# Side-chain replacements in an antibody Fv against an Arabidopsis helical protein

A loop aspartate, set between a glycine and a lysine, was the most distinctive residue of a site that also spanned neighbouring helices. The target was an Arabidopsis paired amphipathic helix repeat-containing protein, possibly a single domain of it. All structures and effects on binding described here were computed rather than measured, and may be mistaken.

Target sequence: MEPTPDEIDVQMSLRHGGKTTSDALAYIWQVKDTFRDQRENYDMFRMLMFNFKAKRIDQSTLYARLKKLFKEHKNLIIGFNTFLPLGDKIILDGDVEASTSSTARDY

Starting Fv: VH: EVQLVESGGGLVQPGGSLRLSCAASGYNIDDFWTNWVRQAPGKGLEWVGRISLWFDYIQYSGKFKGRFTISADTSKNTAYLQMNSLRAEDTAVYYCARLNSTYGRTFDVWGQGTLVTVSS VL: DIQMTQSPSSLSASVGDRVTITCRSSQSLLDEDGDNYLEWYQQKPGKAPKLLIYKASSLQSGVPSRFSGSGSGTDFTLTISSLQPEDFATYYCFQGKNWTGTFGQGTKVEIK

Predicted complex (target, then binder):
């Protein structure tokens, strides 16, 4: 299955940290499929990735807007995090305590 | 154990050049932004700039753009600050620091600093 | 560029005193998620800075609870509720919004 030109551009943005072409394309298809009935949301995702690659938006802006775009689809944030460095993951509101947790917890 | 160690400071004449190193251990510099911060004797802290190899991004404070160049080498797990056309006001202790977004966007690890003295 | 102004530049206090340091930014440090990109650092002579507070009000692990931060947008405060001998140091606020960084000029806390 051959990627389209716009998929290639997003794929190139995700080809870092040891991820393969196959990894990036699979994620892009997942986003596209998730928004198959909401094309404007997939177009927004592409625009964010293009603007980040072009250095028109910074990392904190990208993360905030991806969190808003994927609000109803938190699996897409989890998947996007696999393409991010260890020290710079997108933190989901419900996961803040988990990502900052110590070894001791009260239950 | 996570550590940063700066080196390469010393005495240099005005107009000279110097390259500082920031060697990281206990983690991969590709996973975190590396920042340079300086402090002139008796003065406050001053952010110089930062680099991410992961994002292919280098940012400078406007004050230092053009004279200072930040780079890094993943194979040596080391970041660098190249300083050119040095002036007396560049005399400072130079720190490197790791930016971590896990606990907010904070400088969670600092080196001990290396002194640069620009004097005739 | 975001300018950061700390007040006061220095202060003298006794052990047990409540100490308040302020920091004002030229632009709002509140991001689209509602987080303030404002930190407080402590520095002792000859040592690298140490993080105390992040996101304006969150206490870093291992920092004593007598330290607290407050404020939002452009106006921020670091409070030490009961000053201890080890708290005599210089304190800096720092903004990291939009991947640029600026320190305040510092506040030196001296023994009275």
């Amino acid at each position: 299955m051959e990627p389209t030109p716009d998929e290639i551009d997003v794929q190139m943005s995700l080809r870092h940290g040891g991820k393969t072409t196959s990894d990036a394309l699979a994620y892009i298809w997942q986003v596209k499929d998730t928004f198959r009935d909401q094309r404007e949301n997939y177009d927004m995702f592409r625009m964010l990735m293009f603007n980040f690659k072009a250095k028109r938006i910074d990392q904190s802006t990208l993360y905030a807007r991806l969190k808003k775009l994927f609000k109803e689809h938190k699996n897409l944030i989890i998947g996007f995090n696999t393409f991010l460095p260890l020290g710079d993951k997108i933190i989901l509101d419900g996961d803040v305590e988990a990502s900052t947790s110590s070894t001791a917890r009260d239950y | 154990e996570v550590q940063l160690v700066e080196s390469g400071g010393g005495l240099v004449q005005p107009g000279g050049s110097l390259r500082l190193s920031c060697a990281a251990s206990g983690y991969n510099i590709d996973d975190f932004w590396t920042n340079w911060v300086r402090q002139a004797p008796g003065k406050g802290l001053e952010w110089v700039g930062r680099i991410s190899l992961w994002f292919d991004y280098i940012q400078y404070s406007g004050k230092f753009k053009g004279r200072f160049t930040i780079s890094a080498d993943t194979s040596k797990n080391t970041a660098y600050l190249q300083m050119n056309s040095l002036r007396a006001e560049d005399t400072a202790v130079y720190y490197c620091a790791r930016l971590n977004s896990t606990y907010g966007r904070t400088f969670d690890v600092w080196g001990q600093g290396t002194l640069v003295t620009v004097s005739s | 560029d975001i300018q950061m102004t700390q007040s006061p530049s220095s202060l003298s206090a006794s052990v047990g005193d409540r100490v308040t340091i302020t920091c004002r930014s030229s632009q709002s440090l509140l991001d689209e998620d509602g987080d303030n990109y404002l930190e407080w650092y402590q520095q002792k002579p000859g040592k690298a800075p140490k993080l105390l507070i992040y996101k304006a009000s969150s206490l870093q692990s291992g920092v004593p609870s007598r330290f607290s931060g407050s404020g939002s947008g452009t106006d921020f405060t670091l409070t030490i509720s009961s000053l201890q001998p080890e708290d005599f140091a210089t304190y800096y606020c720092f903004q990291g919004k939009n991947w640029t960084g600026t320190f305040g000029q510092g506040t030196k806390v001296e023994i009275k």

Numbering runs sequentially along each chain and follows no antibody convention. Each variant was made from, and compared with, the best design so far, called the baseline.

## The heavy-chain loops around target Q59 and D88

The first variant, heavy-chain F55Y + S101N, changed CDR-H2 and CDR-H3. Neither old residue had assignable contacts, because the starting Fv could not be placed reliably on the target. Predicted affinity was higher, and the variant became the baseline. Y55 lay against target H16 and P85 and hydrogen-bonded to Q59 and D88. N101 rested on target D88, paired its backbone with that of G87 and bonded to the backbone of K89. Either replacement could have anchored the complex.

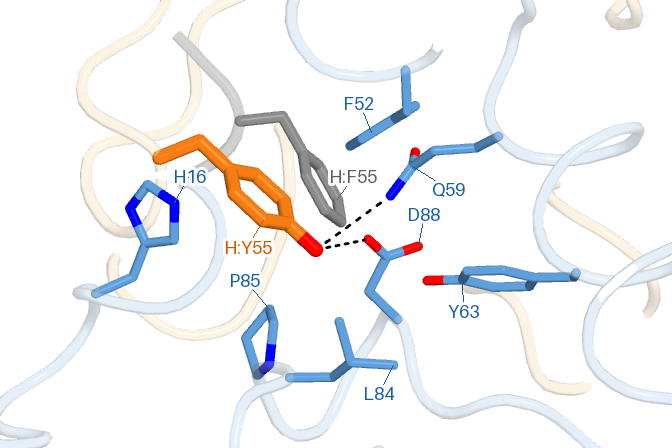
Heavy-chain F55Y near target H16, Q59, P85 and D88, with the old side chain in gray, the new one in orange and target residues in blue. The close-ups each come from a single predicted structure, whose polar contacts are dashed; the text counts only contacts that most of the models share.

The next variant combined heavy-chain Y55F with light-chain S58T + N98G + W99F. Besides the Y55 contacts just described, W99 had covered target F52, K55, I57 and D58, N98 had grazed D58, and S58 had no lasting partner. The set was predicted to be beneficial and was carried forward. F55 now packed against target F52, Q59, L84 and P85, while heavy-chain W33 took over the hydrogen bonds to Q59 and D88. Light-chain F99 kept K55, I57 and D58. A ring without a hydroxyl may have suited the largely nonpolar patch around F55, although no replacement was tested alone.

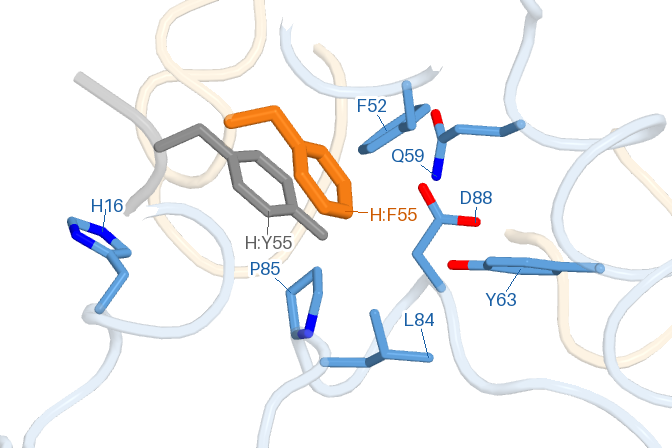
Heavy-chain Y55F with target F52, Q59, L84, P85 and D88.

Heavy-chain F32Y + Y57V + R105E touched all three heavy-chain loops. F32 had packed on target L86 and G87, Y57 had leaned on K55, and R105 had formed a hydrogen bond to Q59 and a salt bridge to D88. Predicted affinity was much lower, and no reliable complex emerged. A glutamate facing target D88 would replace attraction with repulsion, a plausible cause, but the smaller side chain at position 57 may also have contributed.

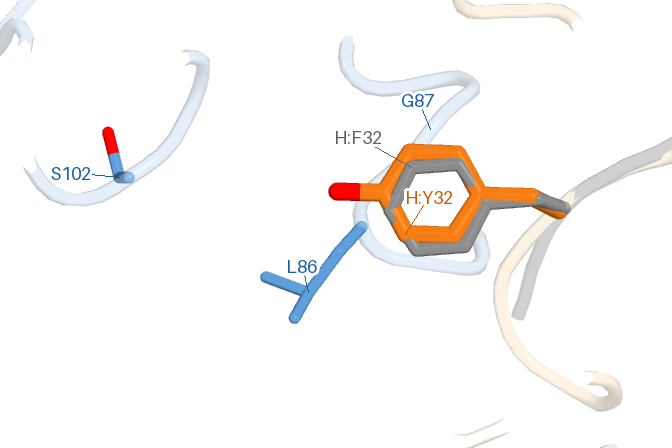
Heavy-chain F32Y beside target L86 and G87.

Heavy-chain Y103F removed the hydroxyl from a CDR-H3 residue that had no persistent contact with the target. It was predicted to be neutral and was not retained. F103 was equally unengaged, so the hydroxyl probably had no role at the interface.

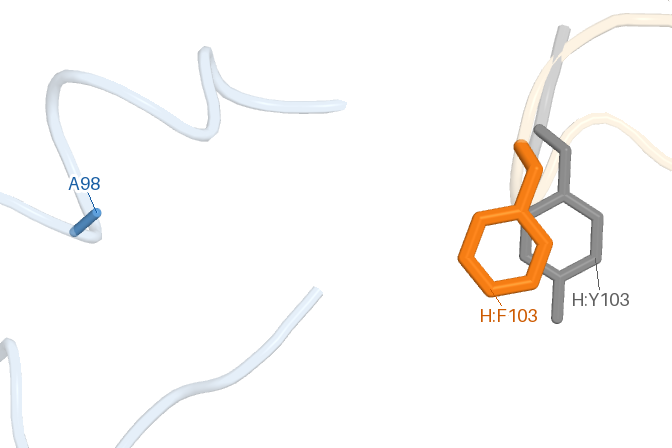
Heavy-chain Y103F with target A98.

Heavy-chain R105G deleted the side chain that had bonded to target Q59 and D88. The replacement was predicted to be strongly deleterious. G105 made no lasting contact, the Fv shifted on the target, and heavy-chain N101 lost its bond to the K89 backbone. This single change showed the importance of the arginine, most likely as a charged partner for D88, though glycine could also have loosened the loop. It supported the suspicion about R105E.

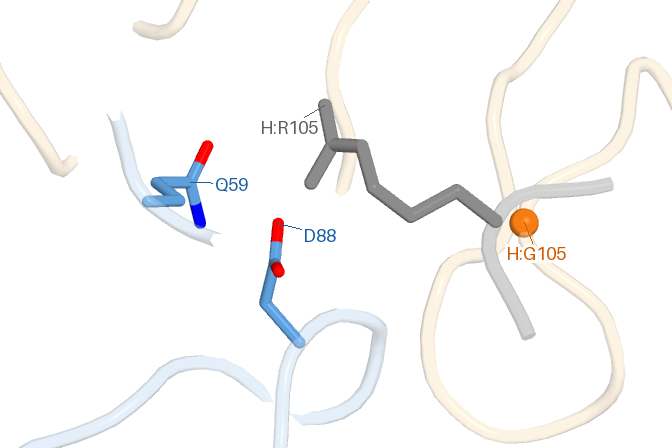
Heavy-chain R105G with target Q59 and D88.

## The flanks of the site, from target G17 to K67

Heavy-chain N101S + Y103V was tested together with light-chain D33V + F99Y. N101 had engaged target G87, D88 and K89, whereas Y103 was free. D33 had touched target A64 and formed a salt bridge with K67, and F99 had covered K55, I57 and D58. Predicted affinity fell below that of the baseline. S101 kept G87 and D88 but not K89, V33 packed on A64 and K67 without a salt bridge, and Y99 bonded to the target backbone from K55 to D58. Serine may have been too short to reach K89, but the cost could not be assigned to one replacement.

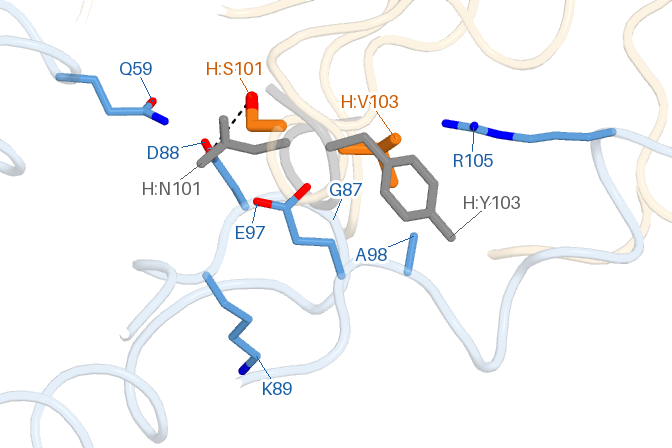
Heavy-chain N101S + Y103V with target G87, D88, K89 and E97.

Heavy-chain D30Q + D56E was paired with light-chain D33N. D30 had only brushed target H16 and P85, and D56 had brushed K55, while D33 held the salt bridge to K67. Predicted affinity rose, and all three replacements entered the baseline. The new contacts were faint: Q30 with target G17 and P85, E56 with K55, and N33 with A64 and K67. They did not explain the gain, but showed that the K67 salt bridge was dispensable. Such ion pairs often contribute little when exposed to water.

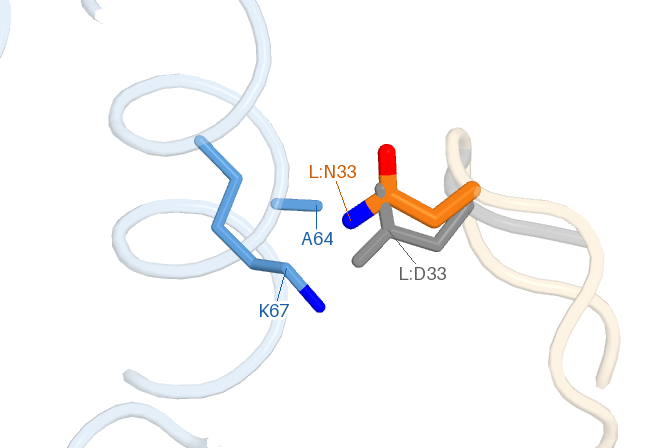
Light-chain D33N beside target A64 and K67.

Heavy-chain F32Y, which added a hydroxyl to the CDR-H1 ring lying on target L86 and G87, was then tested alone. Predicted affinity was essentially unchanged, and F32 stayed. Y32 kept G87 but not L86, while light-chain E32 gained packing on target A64 and K68. This tolerance suggested that R105E or Y57V had caused the earlier loss of the complex.

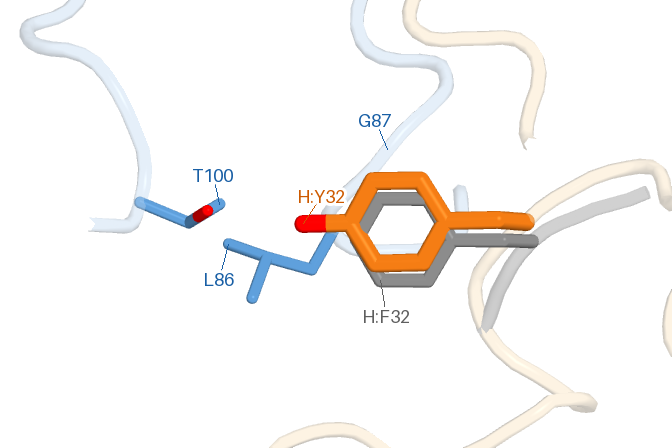
Heavy-chain F32Y with target L86, G87 and T100.

Heavy-chain Q30L + light-chain Y37V replaced a glutamine that skimmed target G17 and P85 and a tyrosine that packed on S60. The pair was predicted to be neutral and was set aside. L30 grazed P85, V37 lost touch with the target, and several hydrogen bonds rearranged elsewhere. Neither old side chain appeared essential.

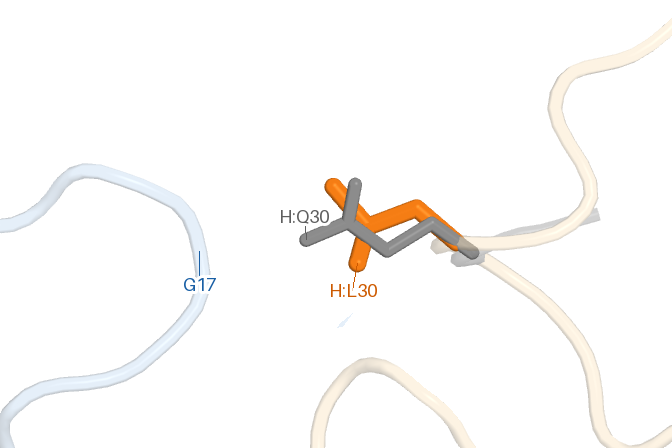
Heavy-chain Q30L next to target G17.

## CDR-H2 and the patch around target P85

Heavy-chain F55V shortened the residue that had packed against target F52, Q59, L84, P85 and D88. Predicted affinity dropped sharply. V55 reached only F52. Target D88 also lost its hydrogen bond from heavy-chain W33 and its salt bridge with R105, and N101 let go of K89. Hydrophobicity alone was evidently insufficient: the ring probably both filled the space and held the neighbouring polar groups in register.

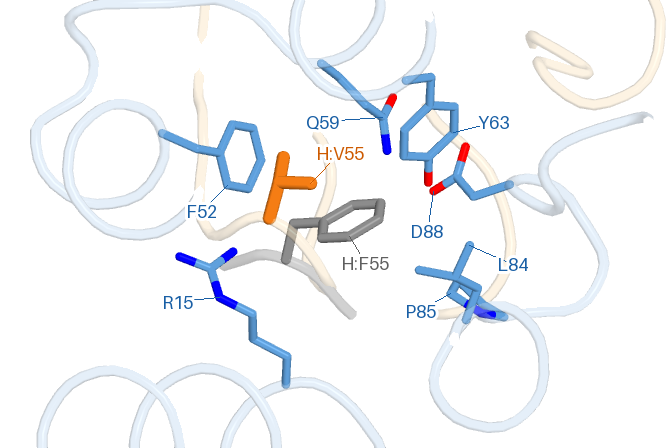
Heavy-chain F55V among target F52, Q59, L84, P85 and D88.

Heavy-chain Q30R + F55Y was combined with light-chain G98S. F55 had occupied the same patch, while Q30 had lightly touched target G17 and P85, and G98 had grazed D58. The combination was predicted to be deleterious. R30 bonded to the G17 backbone, S98 had no partner, and the Fv shifted. Y55 again bonded to target Q59 and D88, while heavy-chain W33 lost those bonds and W54 lost its backbone bond to H16. The hydroxyl may have competed with W33, consistent with the gain on Y55F. If so, the first variant may have owed more to S101N than to its tyrosine.

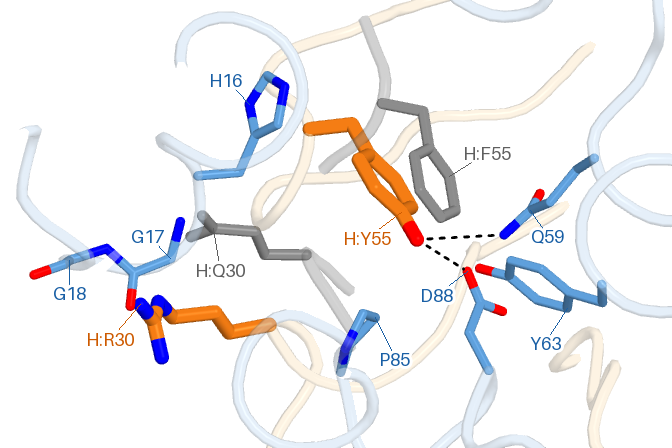
Heavy-chain F55Y + Q30R with target H16, G17, Q59, P85 and D88.

## The target helix from Q59 to K68

Light-chain N33R + F99M altered CDR-L1 and CDR-L3, where N33 had lightly touched target A64 and K67, and F99 had packed on I57 and D58. Predicted affinity was far lower, and the Fv could no longer be placed with confidence. Arginine may have been repelled by the basic run of target R65, K67 and K68, or flexible methionine may have been a poor substitute for the ring. The two effects were not separated.

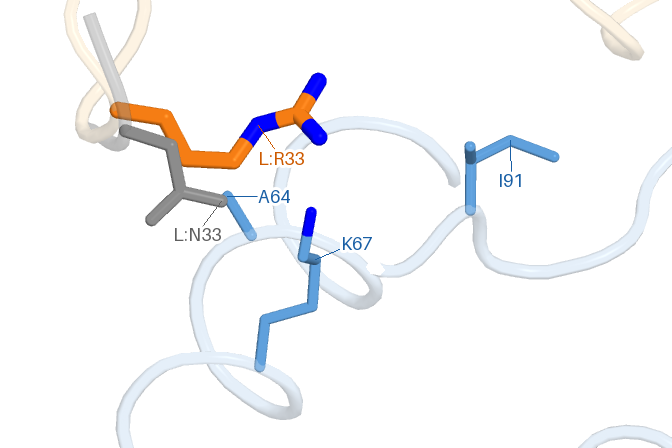
Light-chain N33R with target A64 and K67.

Heavy-chain Y103R accompanied light-chain N33D + S61R. Of the old residues, only N33 had reached the target, faintly, at A64 and K67. This variant was predicted to be deleterious. D33 restored the K67 salt bridge, heavy-chain R103 merely grazed target T100, and light-chain R61 found no partner. The contacts offered no clear cause, but the result agreed with the earlier sign that this salt bridge added little.

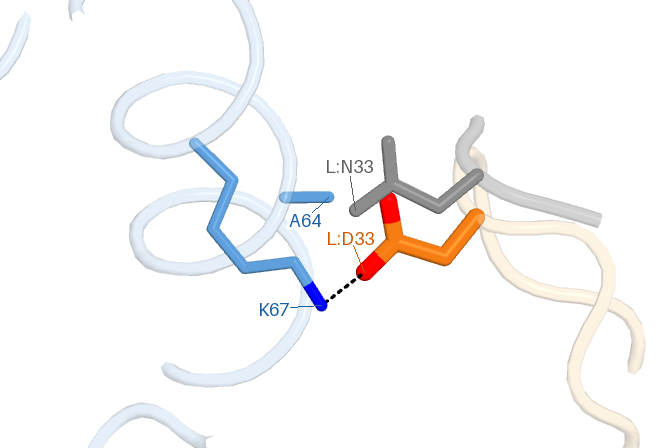
Light-chain N33D facing target A64 and K67.

In heavy-chain N101W + light-chain E32D, the asparagine had engaged target G87, D88 and K89, and the glutamate had packed and paired with R65. Predicted affinity was lower. D32 preserved the salt bridge. W101 kept the G87 backbone bond and spread over target Q59, S60, Y63 and D88, but lost K89. Heavy-chain bonds from W33 to D88 and from R105 to Q59 also disappeared. The indole may have crowded this polar cluster, though E32D could have shared the cost.

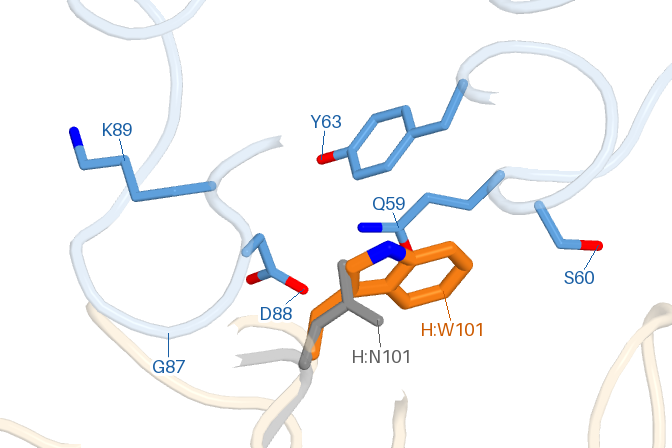
Heavy-chain N101W with target Q59, S60, Y63, G87, D88 and K89.

## The target loops at H16, F83–P85 and K55–D58

Heavy-chain W54K + L99N replaced one extensively engaged residue and one marginal residue. W54 had packed on target H16, G17, F83, L84 and P85, with hydrogen bonds to H16 and the F83 backbone, whereas L99 had only skimmed G87. The pair was predicted to be highly deleterious and gave no dependable complex. Lysine could hardly reproduce the flat indole surface, although L99N may also have disturbed the base of CDR-H3.

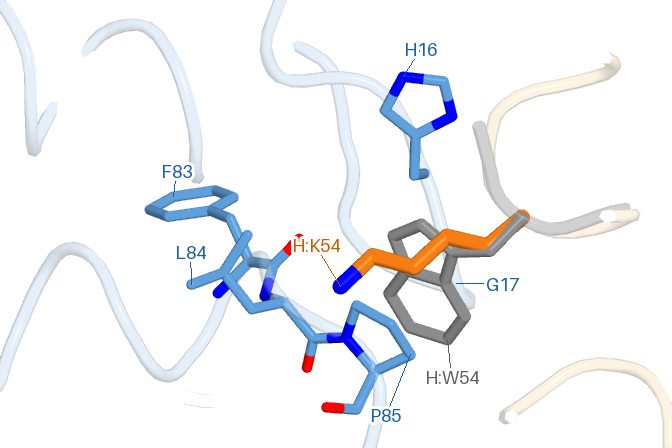
Heavy-chain W54K, overlaid on the baseline's pose, with target H16, G17, F83, L84 and P85.

Heavy-chain W54T + light-chain Y54R replaced the same tryptophan along with a framework tyrosine that had no stable target contact. Predicted affinity decreased. T54 kept H16 and P85 but gave up G17, F83 and L84, and light-chain R54 only brushed target E97 and S101. The salt bridge from heavy-chain R105 to D88 was lost as well. Both variants at heavy-chain position 54 thus pointed to a need for the large ring, though neither isolated it.

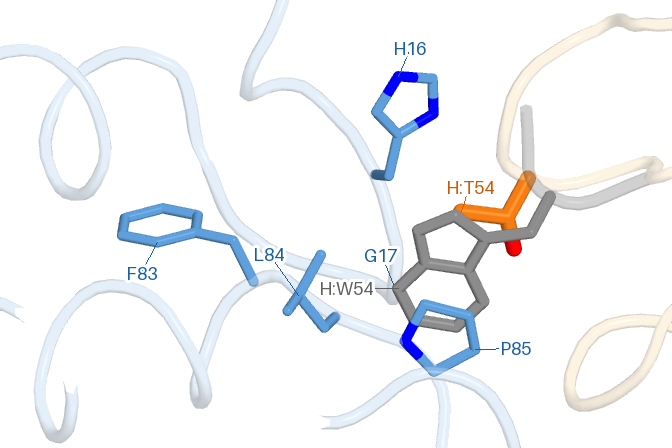
Heavy-chain W54T with target H16, G17, F83, L84 and P85.

Heavy-chain Y57W enlarged a CDR-H2 ring that had packed on target F52 and K55 and hydrogen-bonded to the F52 backbone. The replacement was predicted to be beneficial and joined the baseline. W57 kept the packing without that bond, and neighbouring heavy-chain E56 gained a backbone hydrogen bond to K55. The broader ring probably covered the phenylalanine and the aliphatic part of the lysine better, which also fitted the poor showing of the variant containing Y57V.

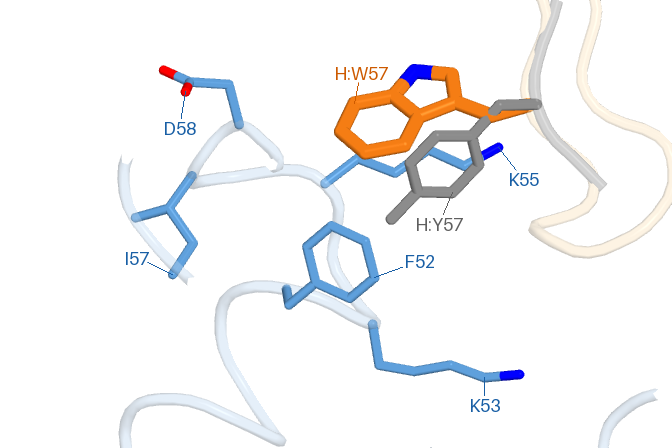
Heavy-chain Y57W with target F52, K55, I57 and D58.

Heavy-chain D31E was combined with light-chain D31H + F99Y. The heavy-chain aspartate had packed on target L86 and paired backbones with G87, the light-chain aspartate had grazed A64, and F99 had covered R56, I57 and D58. Predicted affinity stayed about level, so the baseline stood. E31 added a bond to the target L86 backbone, H31 engaged S60 and T61, and Y99 bonded to the R56 and I57 backbones. These gains may have been offset by the loss of the bonds from heavy-chain W33 and R105 to target Q59.

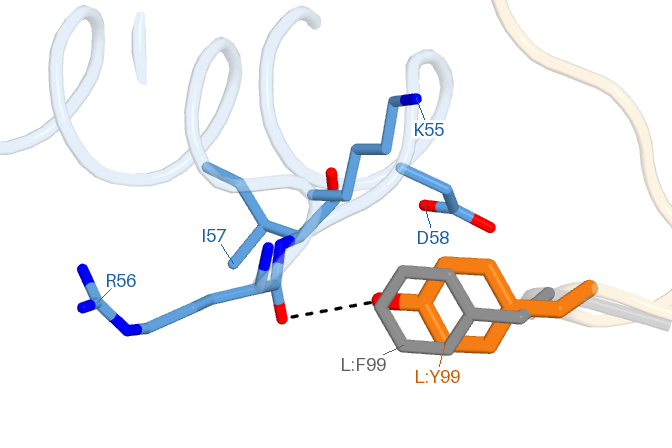
Light-chain F99Y with target K55, R56, I57 and D58.

## The interface as a whole

The best design was the Y57W baseline, which carried heavy-chain D30Q + D56E + Y57W + S101N and light-chain D33N + S58T + N98G + W99F. Its predicted affinity was far higher than that of the starting Fv, and its interface was modelled with confidence.

Final Fv: VH: EVQLVESGGGLVQPGGSLRLSCAASGYNIQDFWTNWVRQAPGKGLEWVGRISLWFEWIQYSGKFKGRFTISADTSKNTAYLQMNSLRAEDTAVYYCARLNNTYGRTFDVWGQGTLVTVSS VL: DIQMTQSPSSLSASVGDRVTITCRSSQSLLDENGDNYLEWYQQKPGKAPKLLIYKASTLQSGVPSRFSGSGSGTDFTLTISSLQPEDFATYYCFQGKGFTGTFGQGTKVEIK

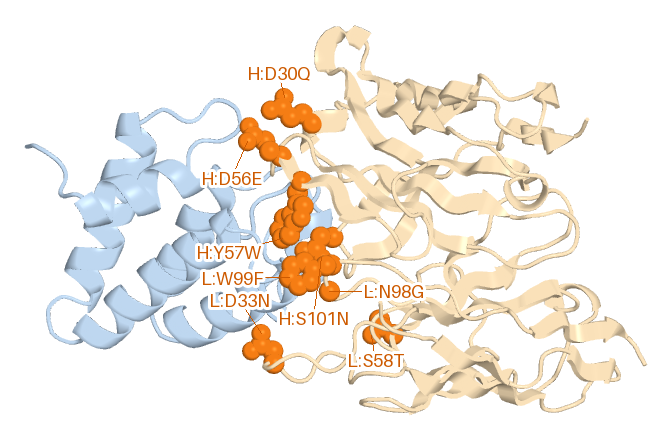
The whole final complex, with the target in pale blue, the Fv in pale orange and side chains that differ from the start as orange spheres.

The predictions favored an interface carried by the heavy chain, with three aromatic CDR-H2 residues: W54 across target H16, G17 and F83–P85, F55 between F52 and P85, and W57 on F52 and K55. Beside them, heavy-chain R105 supplied a positive charge for target D88 and shared Q59 with W33, while a compact polar N101 followed the G87–K89 loop. The light chain added an acid at position 32 for target R65, a neutral amide at 33 beside A64, and an aromatic ring at 99 over R56–D58.

The clearest changes to avoid were removing heavy-chain R105 and shrinking F55. On evidence from combined replacements, the predictions also disfavored losing W54, adding a hydroxyl at heavy-chain 55, placing a bulky ring at heavy-chain 101 and putting arginine opposite target K67. Extra hydrogen bonds or salt bridges at the rim did not reliably raise predicted affinity.